Target sequence: MGIILYIIYFYLGLRQQKRNLLQQLQIKQQLTKKTFTEIHNGPMQTLAFLIREVEIHEVPQQELLEYLRDVYHSILVGIDNLNDSKN

Starting binder sequence: SKHLPLLKILEIITSKFRSKFYDALNNGSNSSVLSALKKFFNALSGIEVLFDAVENGDLDDDDEDYFKDFFKEAFDDFDDDDFEDAFKEFFRDQ

Modelled complex:
Amino acid sequence: MGIILYIIYFYLGLRQQKRNLLQQLQIKQQLTKKTFTEIHNGPMQTLAFLIREVEIHEVPQQELLEYLRDVYHSILVGIDNLNDSKN
Amino acid sequence: SKHLPLLKILEIITSKFRSKFYDALNNGSNSSVLSALKKFFNALSGIEVLFDAVENGDLDDDDEDYFKDFFKEAFDDFDDDDFEDAFKEFFRDQ
Repeated sequence: MGIILYIIYFYLGLRQQKRNLLQQLQIKQQLTKKTFTEIHNGPMQTLAFLIREVEIHEVPQQELLEYLRDVYHSILVGIDNLNDSKN
Repeated sequence: SKHLPLLKILEIITSKFRSKFYDALNNGSNSSVLSALKKFFNALSGIEVLFDAVENGDLDDDDEDYFKDFFKEAFDDFDDDDFEDAFKEFFRDQ
């Protein structure tokens, strides 16, 4: 009698833990999607701009380094923030 | 989930291109810089296509070989073990 109630209680606890994990996964998937959207709208647009500038005329090396540093920093920080937001 | 290995691929690609740009800027001509910029943009576009394919459920078995060749053209050294592991994990059927 008590063993059956314990099994039911344990199962309900596992169900709630599963729902919590699925919600955490959905939140991480939404944050990941947001991060990829931000990469498209930010650093990828900066790269497209730099490609056009380098094709048309000479770009000073210092300016190019500054743009590229911002591109890499934006992408790598975004990934690190997603990794830190895990369980 | 396929998002985690895809993030790993993005991290590896970004770190590799950061190193390549330092080399290109120190020793490269304008065309070397342009080639590196275009390769990085194309690699990021490929990752975006992979992400969209996951969202839409459009990945198939032929996509692995196509994207392996695509990213191989973006890297000088495709023998990176972490890249190979993340790439295999992304395409693993689960």

The target was the dimerisation and phosphoacceptor domain-containing protein of a subgroup 3 signal transduction histidine kinase from Nostocales, and the binder was a 94-residue minibinder. All structures and binding effects here are model predictions, not experimental findings.

The site was a largely hydrophobic helical surface. The binder's first helix ran past target Phe36, Tyr72, Ile75 and Ile79, while its second covered target Met44, Leu47 and Ile51, with polar contacts to target His40 and Glu55. Each round changed the best design so far, called the reference.

## Round 1: Ser15Thr

Binder Ser15, in the first helix, only grazed target Leu76. Given Ser15Thr, the variant was expected to surpass the starting design in binding. Thr15 made no lasting target contact, so the gain was probably indirect, perhaps because binder Glu11 no longer sat near the like charge of target Asp80. The variant became the reference.

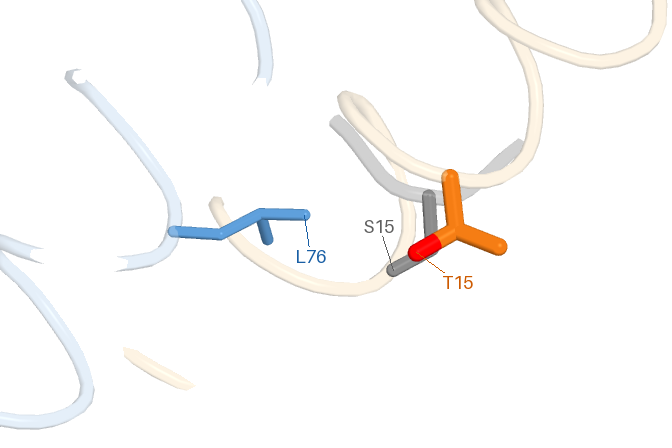
Ser15Thr beside target Leu76, with the old side chain gray, the new one orange and target residues blue. Each close-up shows one of several predicted models, with close polar atoms joined by dashes; the discussion ignores those that don't recur across predictions.

## Round 2: Leu37Val

Binder Leu37, in the second helix, rested against target Leu50 and Ile51. The Leu37Val complex was predicted to be much less tightly bound than the reference. Val37 touched target Ile51 and Leu68 but left Leu50, and neighboring contacts shifted. A short, beta-branched side chain probably filled this hydrophobic patch poorly.

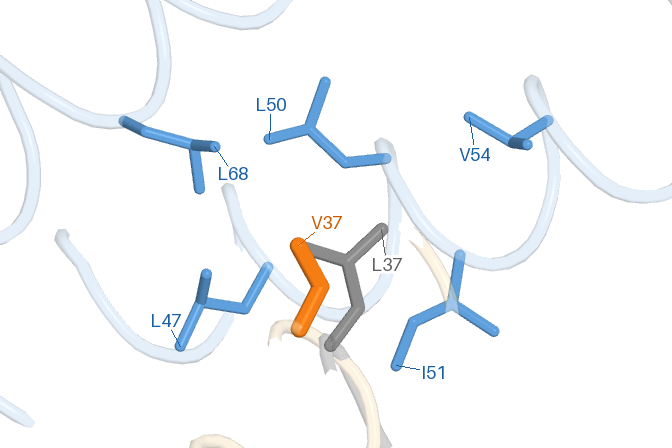
Leu37Val among target Leu47, Leu50, Ile51, Val54 and Leu68.

## Round 3: Leu37Gln

Glutamine next replaced the same binder leucine beside target Leu50 and Ile51. Modeling suggested that the binder lost much of its affinity. No reliable pose emerged, plausibly because an amide is costly to bury among hydrocarbon side chains.

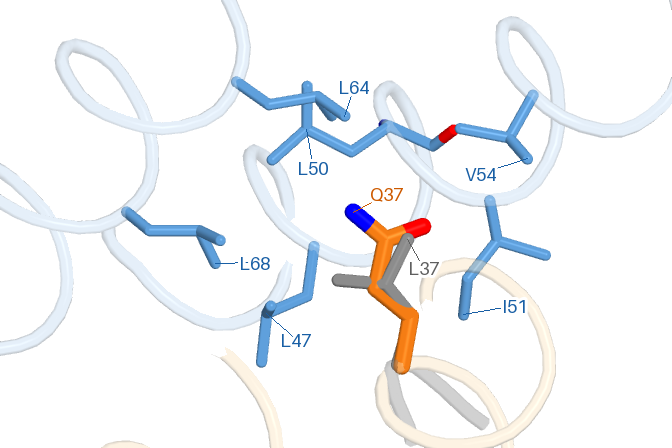
Leu37Gln overlaid on the reference pose, near target Leu50, Ile51 and Leu68.

## Round 4: Leu10Tyr/Leu44Ala

Binder Leu10, in the first helix, touched target Phe36, Ile75 and Ile79; binder Leu44, in the second, touched target Met44 and Ile75. The predicted verdict was a severely impaired binder. Its placement was uncertain. Tyrosine may have crowded the interface or alanine left a cavity, but the effects could not be separated.

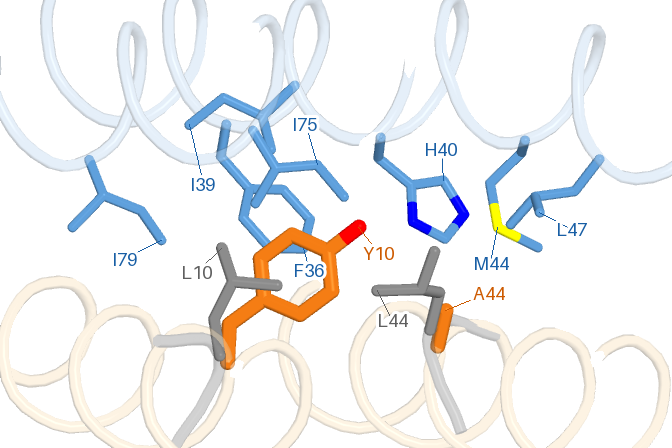
Leu10Tyr/Leu44Ala near target Phe36, Met44, Ile75 and Ile79.

## Round 5: Leu44Arg

This time binder Leu44 alone, against target Met44 and Ile75, became arginine. The variant was predicted to lose a great deal of affinity. It found no dependable binding position, probably because a long, charged side chain did not suit these nonpolar neighbors.

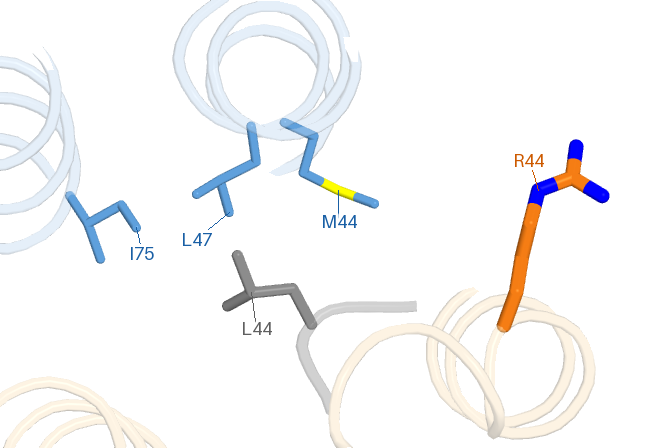
Leu44Arg overlaid on the reference pose, near target Met44, Leu47 and Ile75.

## Round 6: Glu48Thr

Binder Glu48, in the second helix, lay against target His40 and hydrogen-bonded to it. Given Glu48Thr, the variant was expected to fall short of the reference in binding. Thr48 only brushed target Phe36 and Met44. Losing the histidine interaction likely outweighed a new contact between binder Leu10 and target Ile39.

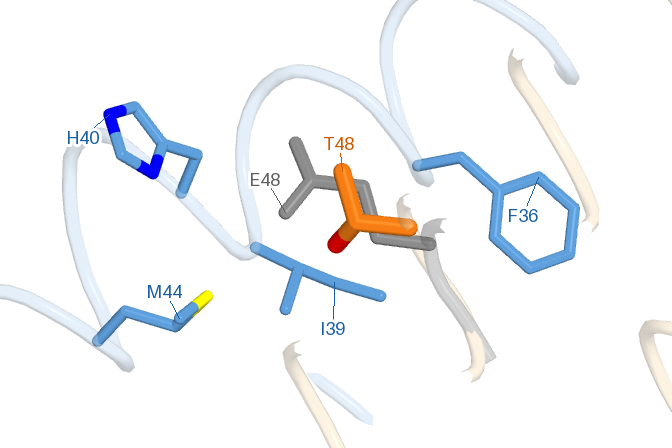
Glu48Thr near target Phe36, Ile39, His40 and Met44.

## Round 7: Phe40Glu

Binder Phe40, in the second helix, contacted target Leu47, Val71 and Tyr72. The Phe40Glu complex was modeled as far weaker than the reference. The pose was unresolved. Glutamate presumably removed a broad hydrophobic surface while putting a charge in its place.

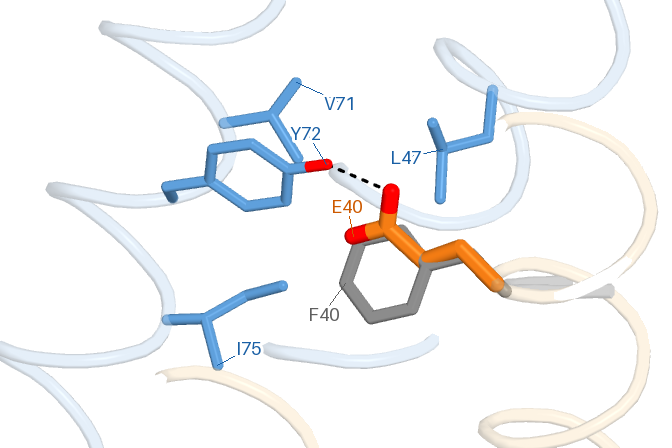
Phe40Glu among target Leu47, Val71, Tyr72 and Ile75.

## Round 8: Leu25Asn/Asn30Met

Binder Leu25, late in the first helix, met target Gln61 and Leu65; binder Asn30, early in the second, skimmed target Val54, His57 and Glu58. Modeling suggested a large loss of affinity. Met30 settled against target Val54, Asn25 kept only target Leu65, and binder Glu11 again approached target Asp80. Reduced packing or charge repulsion may have contributed, though neither change was tested alone.

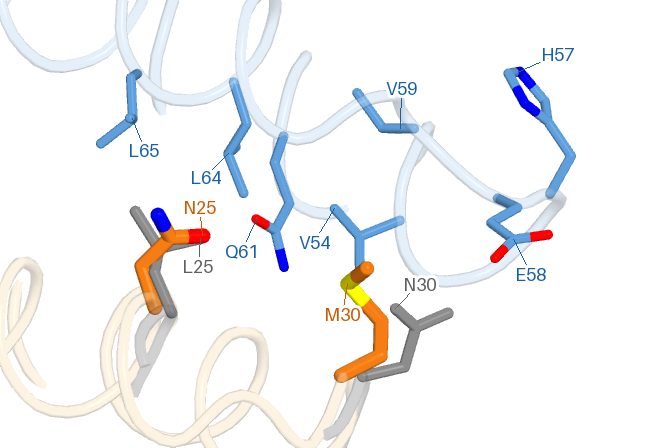
Leu25Asn/Asn30Met near target Val54, Glu58, Gln61 and Leu65.

## Round 9: Arg18Leu/Phe51Ile

Binder Arg18, in the first helix, leaned on target Tyr72, and binder Phe51, in the second, on target Lys33 and Phe36. The computed verdict was a greatly impaired binder. No trustworthy complex formed. Either smaller side chain could have weakened the packing against a target aromatic ring.

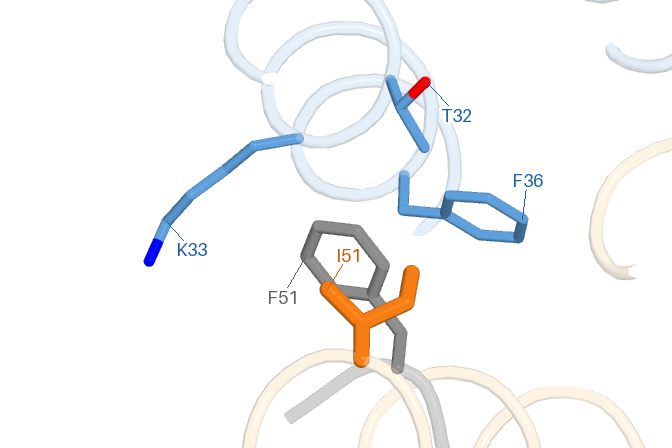
Phe51Ile near target Thr32, Lys33 and Phe36.

## Round 10: Arg18Tyr/Leu37Thr

These changes replaced binder Arg18, against target Tyr72, and binder Leu37, against target Leu50 and Ile51. Affinity was predicted to drop sharply. The binder could not be placed reliably. Threonine combines valine's shape with a polar group, so rounds 2 and 3 made it a plausible cause, while the part played by Tyr18 remained unknown.

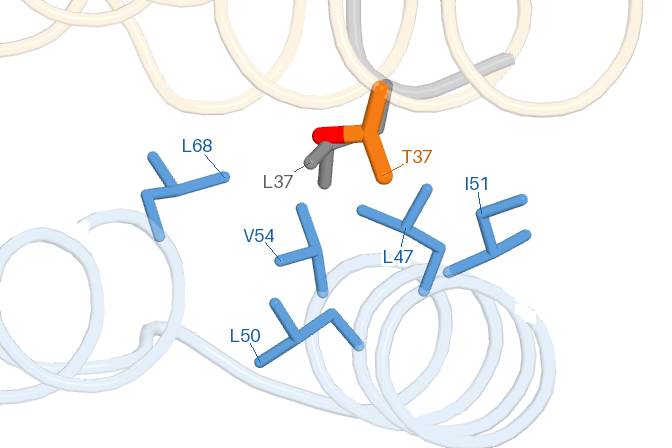
Leu37Thr among target Leu47, Leu50, Ile51, Val54 and Leu68.

## Round 11: Leu37Tyr

Binder Leu37, next to target Leu50 and Ile51, became tyrosine. The variant was expected to fall far short of the reference in binding. Its pose was uncertain, suggesting that the patch could not accommodate a rigid ring with a hydroxyl at its tip.

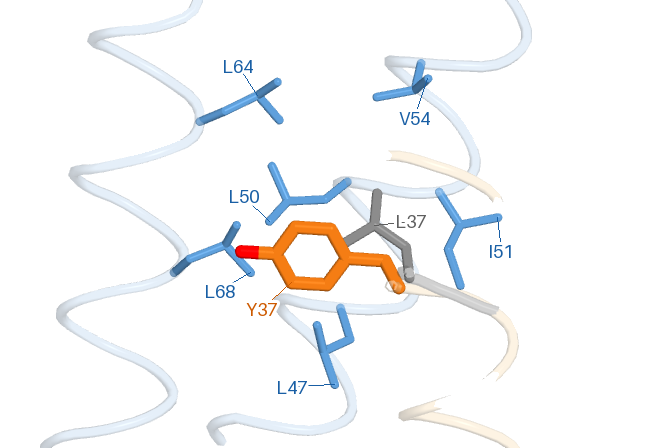
Leu37Tyr overlaid on the reference pose, near target Leu50, Ile51 and Leu68.

## Round 12: Phe17Ile

Binder Phe17, in the first helix, made only glancing contact with target Tyr72. The Phe17Ile complex was predicted to be less tightly bound than the reference. Ile17 was similarly peripheral, while binder Phe40 gained target Ile75 and binder Phe41 gained target Leu47. These contacts did not explain the loss.

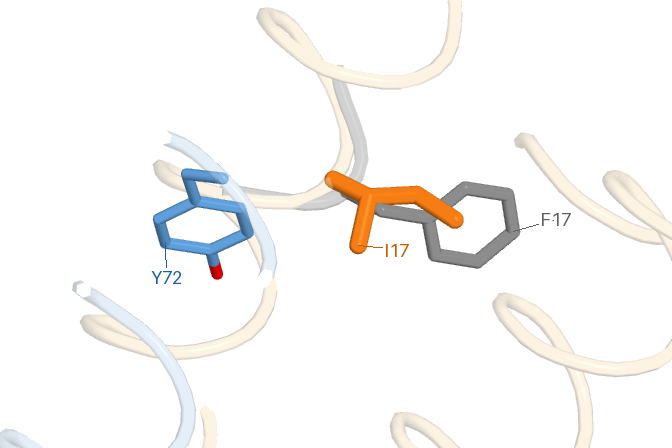
Phe17Ile beside target Tyr72.

## Round 13: Leu10Ile/Phe40Ile

Binder Leu10 sat against target Phe36, Ile75 and Ile79, and binder Phe40 against target Leu47, Val71 and Tyr72. Modeling suggested that, with isoleucine at both positions, the binder lost much of its affinity. No settled pose was found. Both replacements were hydrophobic, so shape probably mattered at one or both sites.

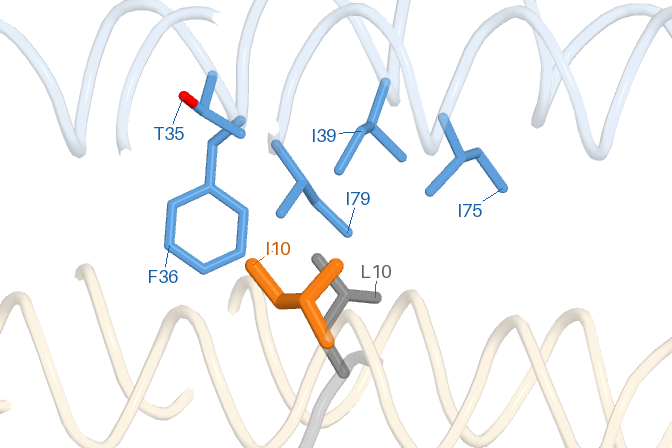
Leu10Ile near target Phe36, Ile39, Ile75 and Ile79.

## Round 14: His3Phe/Ala74Ile

Binder His3, at the start of the first helix, touched target Gln29 and Thr32; binder Ala74, in the third helix, had no persistent target contact. The predicted verdict was a heavily impaired binder. Phe3 kept the same partners and Ile74 stayed off the interface, leaving the result unexplained by contacts. The larger Ile74 might have disturbed the binder's own fold.

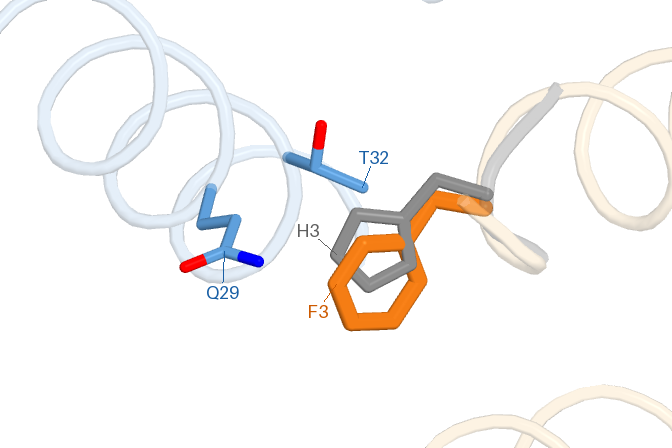
His3Phe beside target Gln29 and Thr32.

## Round 15: Leu4Asp/Leu37Met

Binder Leu4, in the first helix, had no regular target partner, while binder Leu37 touched target Leu50 and Ile51. The variant was predicted to gain affinity, and it became the reference.

Asp4 formed a salt bridge with target Lys86. Met37 kept the leucine's partners and also reached target Leu47, Val54, Leu64 and Leu68. Nearby, binder Val33 met target Leu64, binder Phe40 met target Ile75, and binder Phe41 met target Leu47. Long, flexible and nonpolar, methionine may have fitted where valine, glutamine and tyrosine did not, although its contribution could not be separated from that of Asp4.

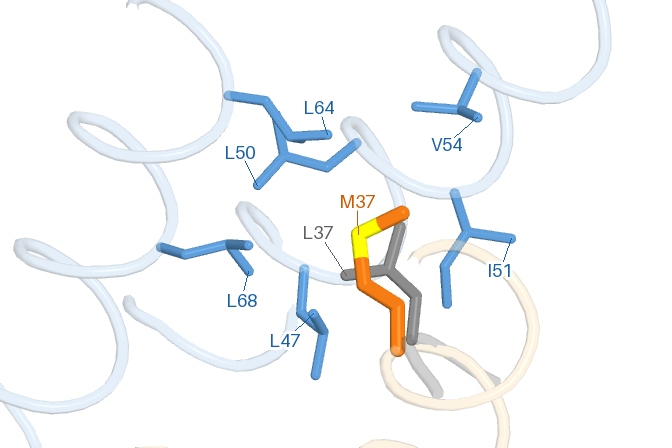
Leu37Met among target Leu47, Leu50, Ile51, Val54, Leu64 and Leu68.

## Round 16: Leu25Phe

Binder Leu25 lay against target Gln61 and Leu65. Given Leu25Phe, the variant was expected to roughly equal the reference in binding. Phe25 added target Leu64 and Leu68 and a backbone hydrogen bond with target Gln61. However, binder Met37 lost target Leu50 and binder Phe40 lost target Ile75, perhaps canceling the benefit. The change was not kept.

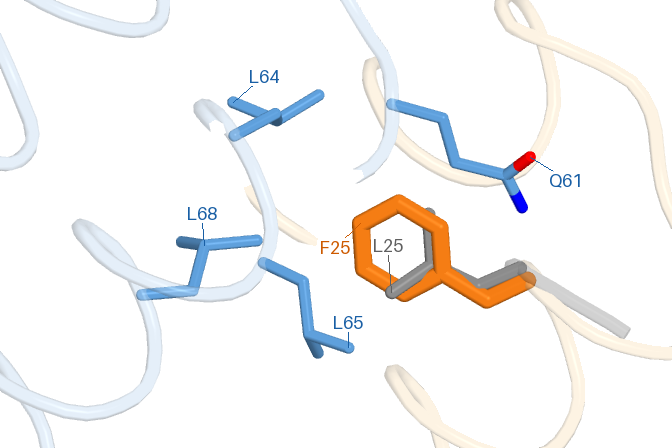
Leu25Phe near target Gln61, Leu64, Leu65 and Leu68.

## Round 17: Lys38Gln/Glu48Gln

In the second helix, binder Lys38 touched target Ile51 and formed a salt bridge with target Glu55, while binder Glu48 hydrogen-bonded to target His40. The complex was predicted to be far weaker than the reference. Gln38 traded the salt bridge for a hydrogen bond, and Gln48 still touched target His40 but without one. One or both charges probably mattered.

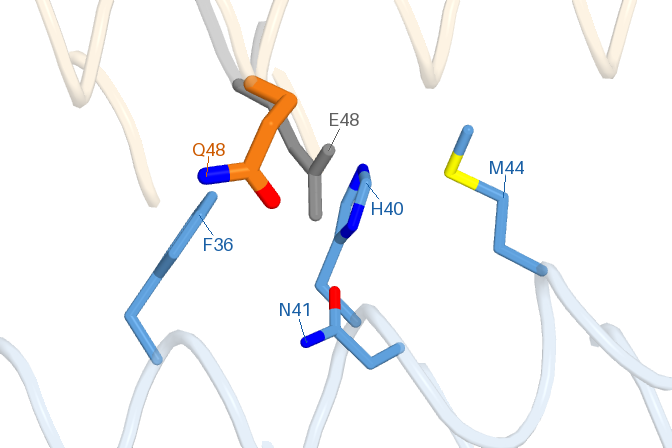
Glu48Gln near target Phe36, His40, Asn41 and Met44.

## Round 18: Met37Leu/Glu48Tyr

Binder Met37 spanned the patch from target Leu47 to Leu68, and binder Glu48 hydrogen-bonded to target His40. Modeling suggested that the pair of changes lowered affinity. Leu37 reached only target Leu50, Ile51 and Leu68, and Tyr48 lay against target Phe36 and His40 without the hydrogen bond. Either loss could have outweighed the contacts gained elsewhere.

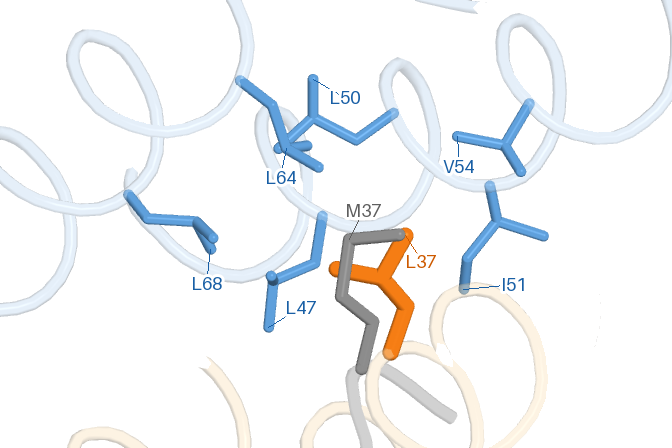
Met37Leu among target Leu47, Leu50, Ile51, Val54, Leu64 and Leu68.

## Round 19: His3Tyr/Ser45Ala

Binder His3 touched target Thr32, and binder Ser45, in the second helix, grazed target Met44. The predicted verdict was an essentially equivalent binder. Tyr3 and Ala45 kept those same contacts, suggesting some tolerance at these edge positions. Neither change was carried forward.

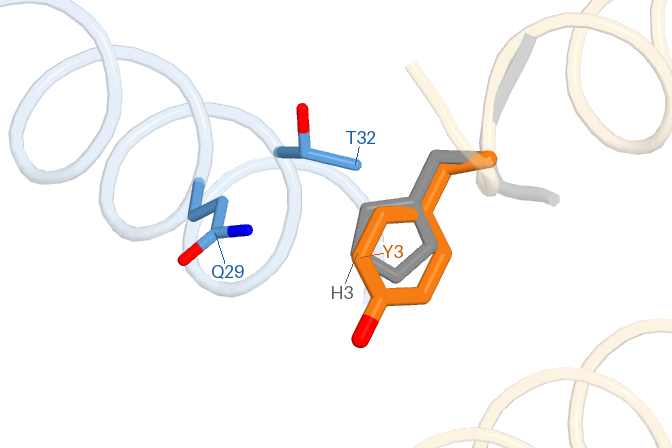
His3Tyr beside target Gln29 and Thr32.

## Final design

The overall best came from round 15. It carried Leu4Asp/Ser15Thr/Leu37Met and was predicted to bind far better than the starting design, with a confidently modeled interface.

Final binder sequence: SKHDPLLKILEIITTKFRSKFYDALNNGSNSSVLSAMKKFFNALSGIEVLFDAVENGDLDDDDEDYFKDFFKEAFDDFDDDDFEDAFKEFFRDQ

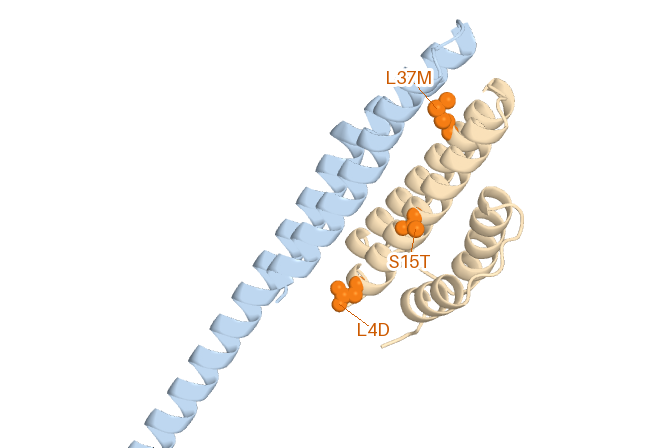
The final complex, with the target pale blue, the binder pale orange and side chains that differ from the start as orange spheres.

## What the target wanted

The predictions favored a closely fitted hydrophobic core: binder Leu10 against target Phe36, Ile75 and Ile79, binder Phe40 against target Leu47 and Ile75, and binder Leu44 against target Met44 and Ile75. At binder position 37, facing target Leu50, Ile51 and their neighbors, they favored a flexible nonpolar side chain, with methionine in the best design. Binder position 25 accepted leucine or phenylalanine. Binder Arg18 and Phe51 lay against target aromatic rings, though neither was changed alone.

Around that core, the best design paired binder Glu48 with target His40, binder Lys38 with target Glu55, and binder Asp4 with target Lys86. Of these, only Glu48 was tested by itself. Thr15 and Phe17 were also preferred in the binder, despite little direct contact.

The predictions argued against charges at binder positions 40 and 44, against short, polar or aromatic residues at 37, and against giving up the hydrogen bond to target His40.